# Reshaping a minibinder against a DUF1579 family protein

The surface this minibinder covers is an exposed strand edge and the loops around it, on a bacterial protein of the DUF1579 family. The target sequence may represent a single domain, and the binder is 84 residues long. Nothing here is measured in an experiment: all structures and binding effects are computational predictions.

Target sequence: MNEPGPEAKRLAALTGTFDVVATMWPTPGSAPMVTKDLVAERKMVGILLQETIQPSPGSQVSDFQRIDYLQYSRVEGRWQYVSMDTRLPVGIMPAYSFGAEDNSKVSLQFQPIAFVGFGQQVDGKMMRSDMVISWSDNNSQTKQQHFIQADGTGTSWLAVQYEYTRRS

Starting binder: GPETVTFIVKAKTEDELFKLHAFLGDLQAENPELGDFELELGKKKAKATFTFENKKKAKENVKKLIAQLKKNGFEVPEELEKKA

Modelled complex:
Amino acid sequence: MNEPGPEAKRLAALTGTFDVVATMWPTPGSAPMVTKDLVAERKMVGILLQETIQPSPGSQVSDFQRIDYLQYSRVEGRWQYVSMDTRLPVGIMPAYSFGAEDNSKVSLQFQPIAFVGFGQQVDGKMMRSDMVISWSDNNSQTKQQHFIQADGTGTSWLAVQYEYTRRS
Amino acid sequence: GPETVTFIVKAKTEDELFKLHAFLGDLQAENPELGDFELELGKKKAKATFTFENKKKAKENVKKLIAQLKKNGFEVPEELEKKA
Repeated sequence: MNEPGPEAKRLAALTGTFDVVATMWPTPGSAPMVTKDLVAERKMVGILLQETIQPSPGSQVSDFQRIDYLQYSRVEGRWQYVSMDTRLPVGIMPAYSFGAEDNSKVSLQFQPIAFVGFGQQVDGKMMRSDMVISWSDNNSQTKQQHFIQADGTGTSWLAVQYEYTRRS
Repeated sequence: GPETVTFIVKAKTEDELFKLHAFLGDLQAENPELGDFELELGKKKAKATFTFENKKKAKENVKKLIAQLKKNGFEVPEELEKKA
């Protein structure tokens, strides 16, 4: 029933070790806050792509761990994603795709979460978010996450970006 | 061509780094001539980078930036004073 398909084979091409640059824009129009010297390790767990991001050994970046899983459910006909980040007290953040399939990117919609840990300007606000993962190149990818305030204003902005470059 | 100015700000907590980001953002909004900036985050520190149109503008705006940091109770990094 849930046999590996072309999507799982596609994910397998993304395994390995990648250098990561993370950028955060805590509020609309704010200057970028950049974290360099991160490493992502990706592996297959069955049909799931597991990714762990953390600072490179010996880096000047405060320690943390971000873990996410990505898979395509052929039973449901959609992508499933979940992330956890030790810096964010919001817990497990699931997302699902919708709309037409695309072999070079996936668009995911997260459930609303309380926005905590980005500073007083945005702490305590409920946010929806959408993520686009672009992976047409096996050696470089991006994840771009837009936040949308769930307070009736509908303010939306690019809030988080991860840029991946494969290590040789 | 464009001229960049980089300096390091230390902080006791990571929340203070977010406050610095907000302060510099407010300052840039009130003083558009300061141009765009970026913060590279580290352990209890941030590396701020401003991009100016040229060297002349960089020197003028560094002086303004130093004055504003002092006025608002921030310690002025040595790297920034050297570029004034």

The binder's second strand runs alongside the target, with Leu39 and Leu41 making backbone hydrogen bonds to the stretch from target Pro32 to Val34. From the binder's first helix, Phe18 and His21 reach a largely nonpolar patch around target Pro26 and Met33. Nearby, binder Glu14 and Lys43 meet the target loop that carries Gln60 and Ser62.

Each mutant is built on the best design so far, called the baseline, and compared with it.

## Phe18 to Ser and Glu38 to Val

These changes, when placed in the baseline, are predicted to shift binding unfavorably. The Phe18 ring lies against target Met24, Pro26, Met33, Phe118 and Gly119, whereas the small, polar serine makes no lasting contact. Binder Glu14 and Lys43 also lose touch with target Ser62. On the second strand, Val38 keeps the glutamate's contacts with target Pro32 and Val34, so the missing ring is the likelier cause. The baseline stays.

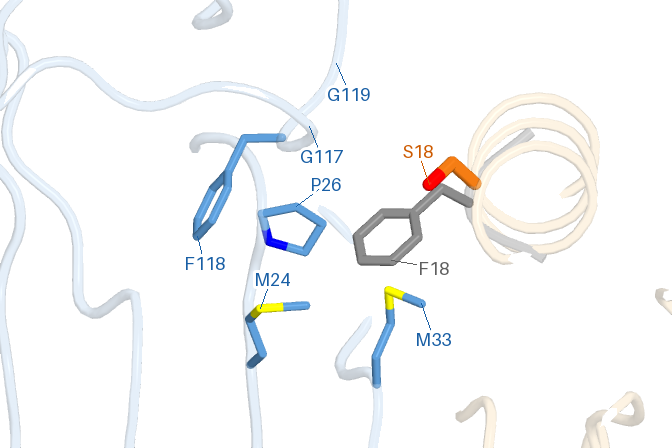
Phe18 to Ser, with the old side chain in gray, the new one in orange and target residues, including Met24, Pro26, Met33 and Phe118, in blue. Here and below, any dashes link polar atoms that lie close in one sampled model; only those that persist from model to model count as bonds in the text.

## Ala22 to Asp and Leu39 to His

Here is the call for this pair: predicted binding is sharply down, and the mutant is dropped. Ala22, in the first helix, only grazes target Gln121, while Leu39 bonds through its backbone to target Pro32 and Val34. The mutant cannot be placed reliably on the target. Either the new charge or a polar ring on the pairing strand could be responsible.

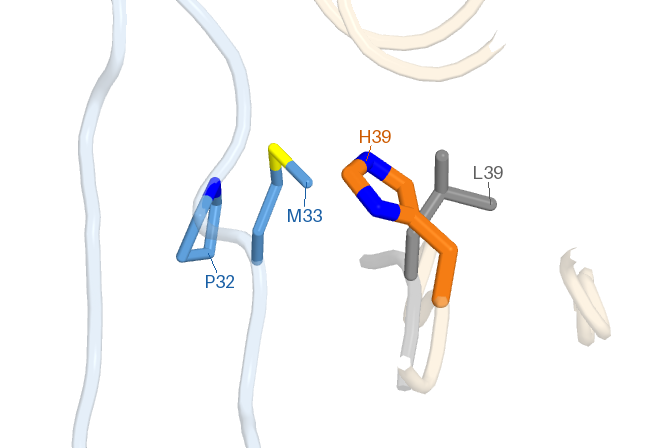
Leu39 to His beside target Pro32 and Met33.

## Ile8 to Thr and Glu14 to Asp

Predicted binding after these changes is better than that of the baseline. Position 8, in the first strand, stays out of contact with the target. Asp14 keeps the hydrogen bond that Glu14 makes to target Ser62. Its shorter side chain may hold that bond with less flexibility, but the contacts do not show which change helps. Both are carried into the new baseline.

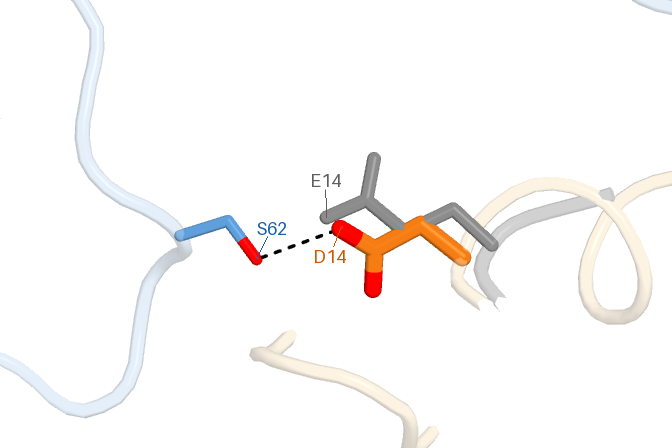
Glu14 to Asp beside target Ser62.

## Phe18 to Tyr and Lys45 to Leu

Placed in the baseline, this pair shifts predicted binding unfavorably and is not kept. Tyr18 still touches target Met33 and Phe118 but loses Met24 and Pro26, perhaps because its hydroxyl suits the nonpolar patch poorly. In the baseline, Lys45 on the third strand rests against target Gln60 and hydrogen bonds to it. Leucine has no polar group to offer and loses the contact altogether, so either change could contribute.

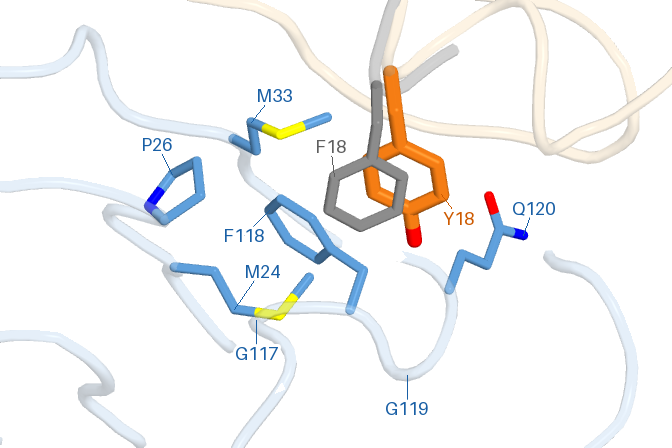
Phe18 to Tyr among target Met24, Pro26, Met33 and Phe118.

## Phe18 to Gln and Glu40 to Ser

The computed call is that binding is far down, so the baseline stands. Glutamine puts a polar amide where the ring meets the target's methionines. Serine removes the negative charge with which Glu40, on the second strand, forms a salt bridge to target Lys36. No dependable complex emerges, and the two effects cannot be separated.

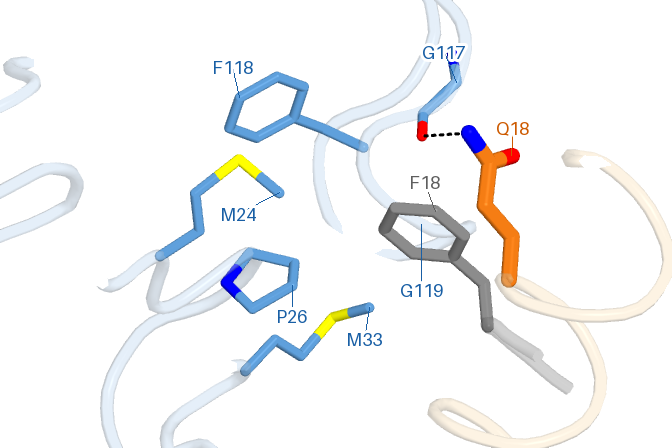
Phe18 to Gln near target Met24, Pro26, Met33 and Phe118.

## Phe18 to Gln and Phe37 to Lys

This mutant is expected to bind much worse than the baseline and is set aside. Phe37, in the loop before the second strand, normally leans on target Ala31. With both rings replaced by polar side chains, the binder's position becomes uncertain. Glu40 is intact this time, which points toward the shared glutamine, although Lys37 may do harm of its own.

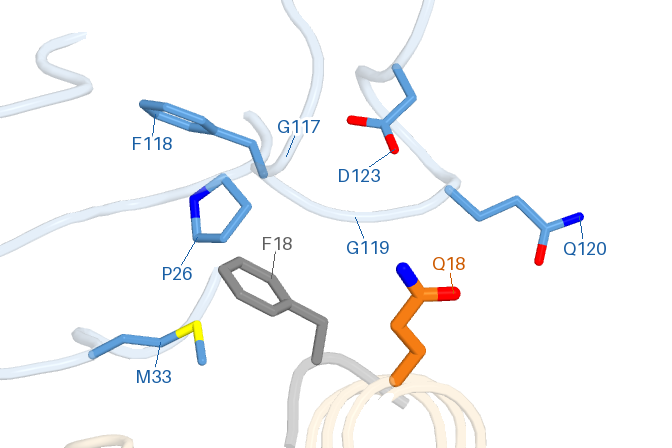
Phe18 to Gln, with the mutant laid onto the earlier design's pose near target Pro26, Met33 and Phe118.

## Phe18 to Lys and His21 to Phe

Together in the baseline, these changes give a large unfavorable shift in predicted binding. His21 nestles against target Pro26, Ala31 and Met33 and hydrogen bonds to the Ala31 backbone. A phenylalanine side chain cannot make that bond, and Lys18 brings a charge to the nonpolar patch. The mutant has no convincing bound arrangement and is discarded.

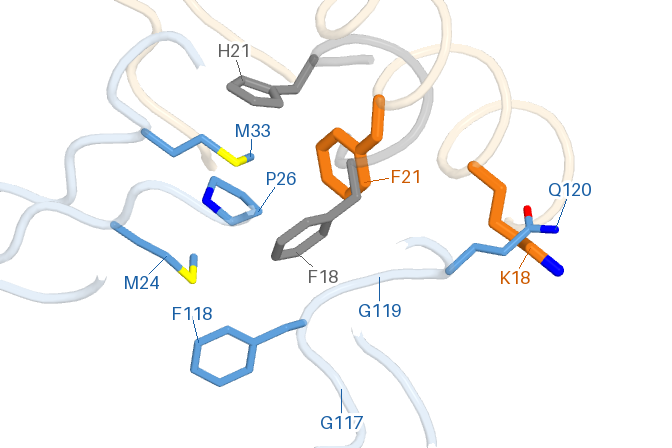
His21 to Phe and Phe18 to Lys, with the mutant laid onto the earlier design's pose near target Met24, Pro26, Met33 and Phe118.

## Asp14 to Glu and His21 to Phe

Here the call is that predicted binding is steeply down, with no trustworthy placement on the target. Glu14 merely restores the starting residue, which can bond to target Ser62, so suspicion falls mainly on Phe21. A ring alone seems insufficient there, possibly because it lacks histidine's hydrogen bond to the target backbone. Neither change is kept.

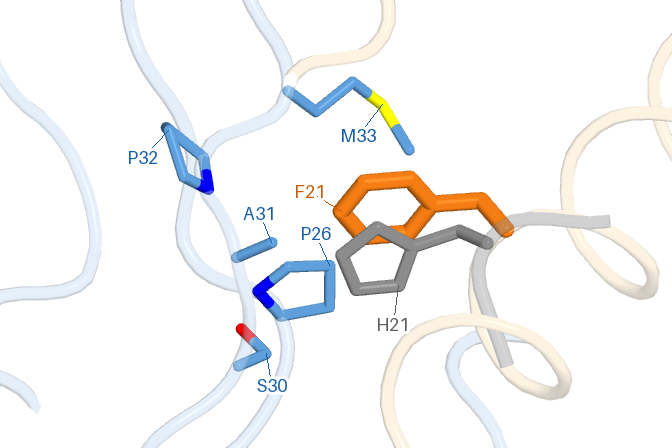
His21 to Phe beside target Pro26, Ala31 and Met33.

## Leu41 to Met and Lys44 to Gln

Modelled binding after these changes is on par with that of the baseline, which stays. Like leucine, Met41 lies against target Met33 and keeps the backbone hydrogen bond to Val34, as suits a swap between flexible nonpolar residues. Loop position 44 only brushes target Ser62, whether it is lysine or glutamine.

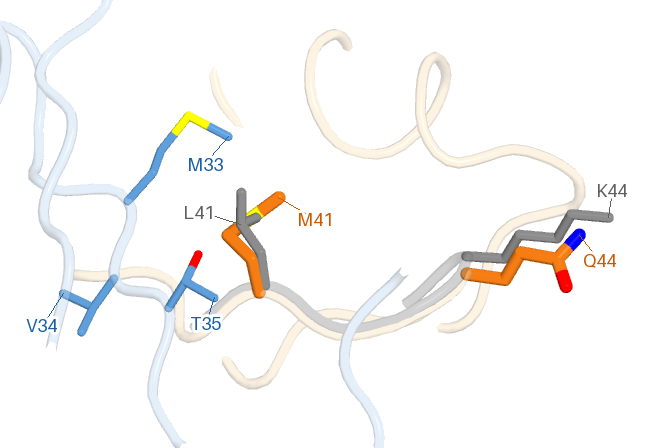
Leu41 to Met and Lys44 to Gln, shown with target Met33, Val34 and Thr35.

## Phe18 to His and Glu40 to Arg

This pair is predicted to shift binding very unfavorably and is not retained. Histidine offers the patch around target Met33 a smaller, more polar ring. Arginine sets a positive charge beside target Lys36, where the salt bridge could give way to repulsion. Both are plausible causes, but the modelled complex is too uncertain to distinguish them.

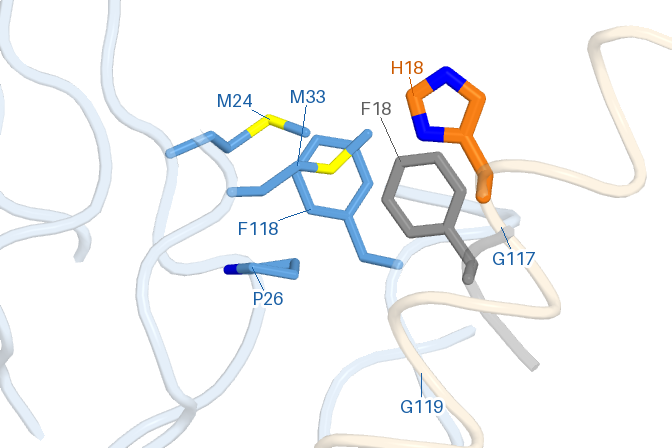
Phe18 to His near target Met24, Pro26, Met33 and Phe118.

## Glu38 to Ala and Leu39 to Tyr

The call for these changes is a large fall in predicted binding, and the baseline holds. Ala38 loses target Val34 and hardly reaches Pro32. Tyr39 keeps the backbone bonds and adds contact with target Met33. Elsewhere, binder Lys43 gains target Val61, while His21 no longer rests against Ala31. The bulky tyrosine may be nudging the helix aside, and the alanine leaves the strand less covered. New contacts do not guarantee a better fit.

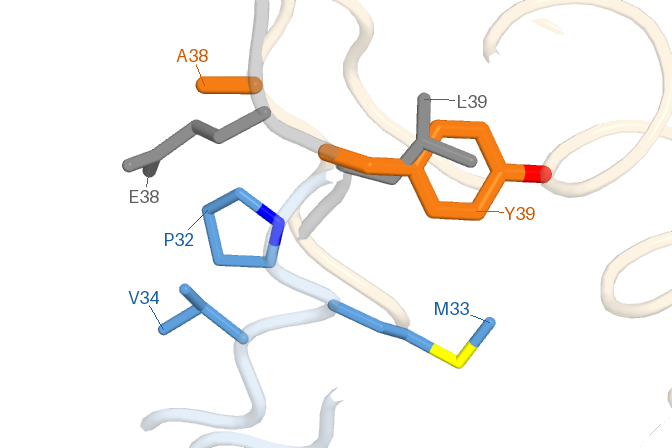
Leu39 to Tyr and Glu38 to Ala beside target Pro32, Met33 and Val34.

## Lys43 to Ala and Glu75 to Phe

Binding after these loop changes is expected to be about level with that of the baseline, so they are not adopted. Ala43 preserves both the backbone hydrogen bond to target Gln60 and the contact with Ser62, suggesting that lysine's long, charged end adds little. Position 75 does not engage the target in either form.

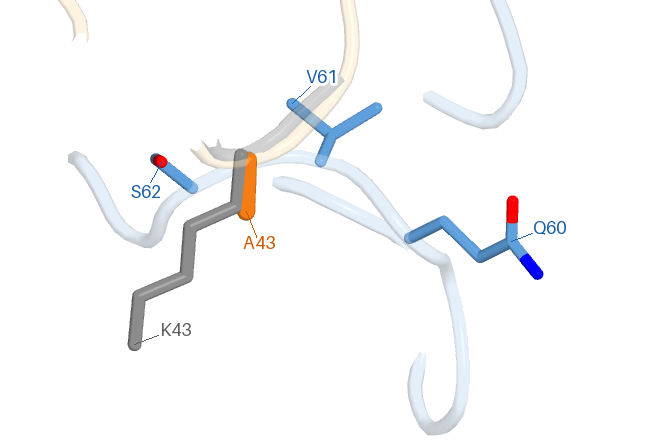
Lys43 to Ala beside target Gln60, Val61 and Ser62.

## Phe23 to Ile and Lys56 to Glu

When placed in the baseline, these changes shift predicted binding favorably. Position 23 is in the first helix and position 56 in the second, and neither holds a contact with the target before or after. The contacts therefore do not explain the gain, though an effect on the binder's own fold or charge is possible. Both changes join the baseline.

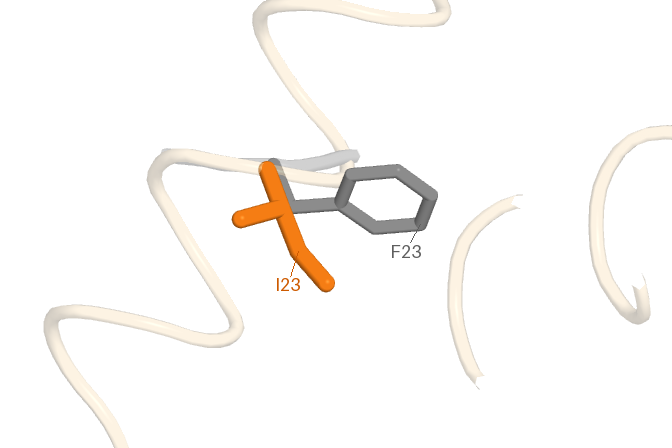
Phe23 to Ile, with no target residue close enough to be drawn.

## His21 to Ile and Glu40 to Gln

Here is the computed call: binding is heavily down, and no reliable complex forms. Isoleucine, like phenylalanine, cannot supply the side-chain hydrogen bond to target Ala31. Glutamine keeps glutamate's size but not the charge that pairs with target Lys36. Either loss could matter, and the baseline stays.

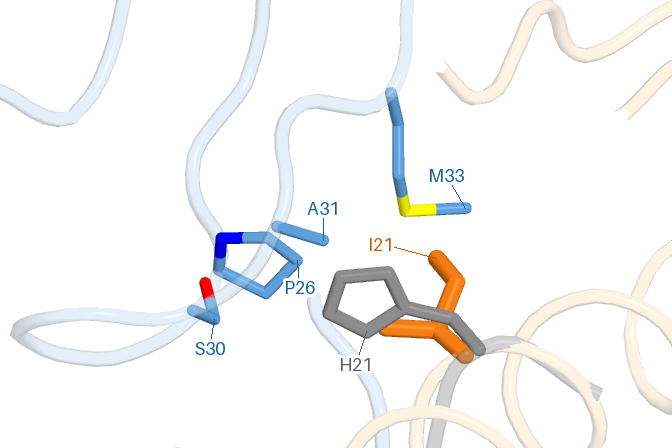
His21 to Ile, with the mutant laid onto the earlier design's pose near target Pro26, Ala31 and Met33.

## Glu38 to Val and Glu81 to Ile

Predicted binding of this mutant roughly matches that of the baseline, which is retained. Val38 again covers target Pro32 and Val34, and position 81 in the third helix remains out of contact. Binder Phe18 slips away from target Gly119 with little apparent cost. The tolerance of Val38 supports the inference that Ser18 drives the loss in the first mutant.

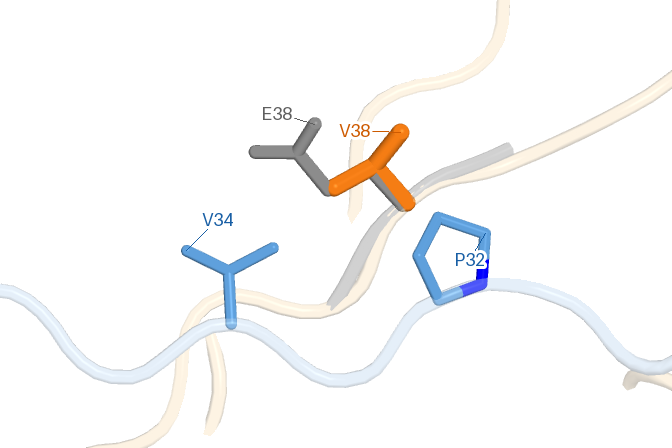
Glu38 to Val beside target Pro32 and Val34.

## Phe18 to Tyr and His21 to Lys

These changes, set into the baseline, shift predicted binding strongly for the worse and are not kept. Tyrosine adds a hydroxyl at the nonpolar patch. Lysine can donate a hydrogen bond, but it is charged and lacks the flat ring that histidine lays against target Pro26 and Met33. The binder has no well-defined position, so the blame cannot be divided.

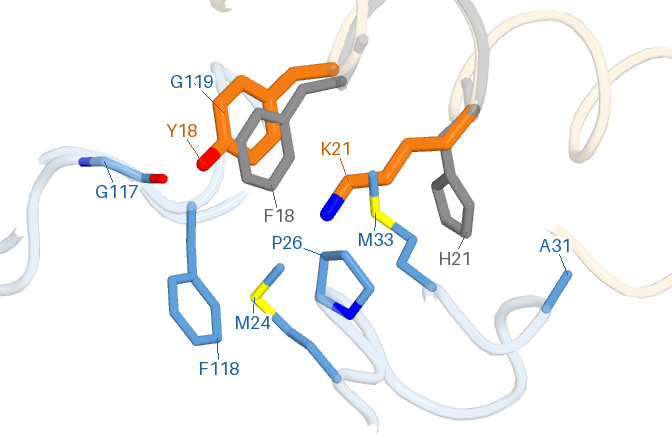
Phe18 to Tyr and His21 to Lys, with the mutant laid onto the earlier design's pose near target Met24, Pro26, Ala31, Met33 and Phe118.

## The final design

The best design carries Ile8 to Thr, Glu14 to Asp, Phe23 to Ile and Lys56 to Glu. It is predicted to bind far better than the starting binder, with a confidently modelled interface. Of the changed residues, only Asp14 makes steady contact with the target.

Final binder: GPETVTFTVKAKTDDELFKLHAILGDLQAENPELGDFELELGKKKAKATFTFENKEKAKENVKKLIAQLKKNGFEVPEELEKKA

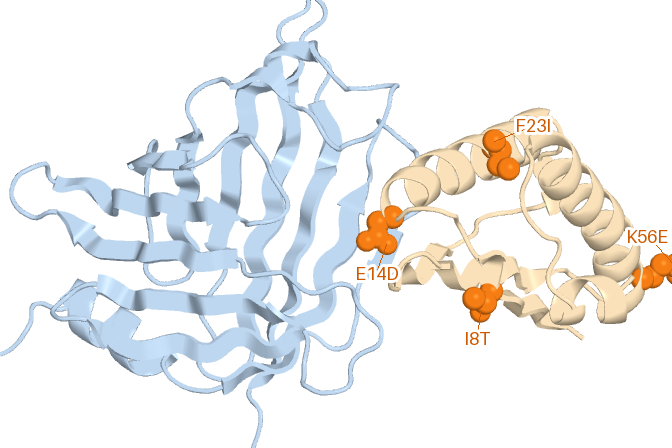
The whole final complex, with the target in pale blue, the binder in pale orange and side chains that differ from the start as orange spheres.

## What this target wants from a binder

The predictions favor a nonpolar aromatic ring at binder position 18, filling the patch formed by target Met24, Pro26, Met33 and Phe118. Beside it they favor His21, which combines a compact ring with a hydrogen bond to the target's Ala31 backbone. Every mutant that replaces Phe18 or His21 fares worse, though each also carries a second change.

Along the target's strand edge, they favor backbone pairing through binder positions 39 and 41, with leucine at 39 and leucine or methionine at 41. Glutamate or valine at 38 gives enough reach to cover target Pro32 and Val34. Around the rim, the favored design has Asp14 bonding to target Ser62, Phe37 against Ala31, Glu40 paired with Lys36 and Lys45 bonding to Gln60, although none is tested alone. Binder positions 43 and 44 appear more forgiving.

The predictions argue against small, polar or charged replacements at 18, giving up histidine at 21, and rings at 39. Removing or reversing the charge at 40 also looks risky. Positions away from the interface deserve attention, since one of the predicted gains comes entirely from them.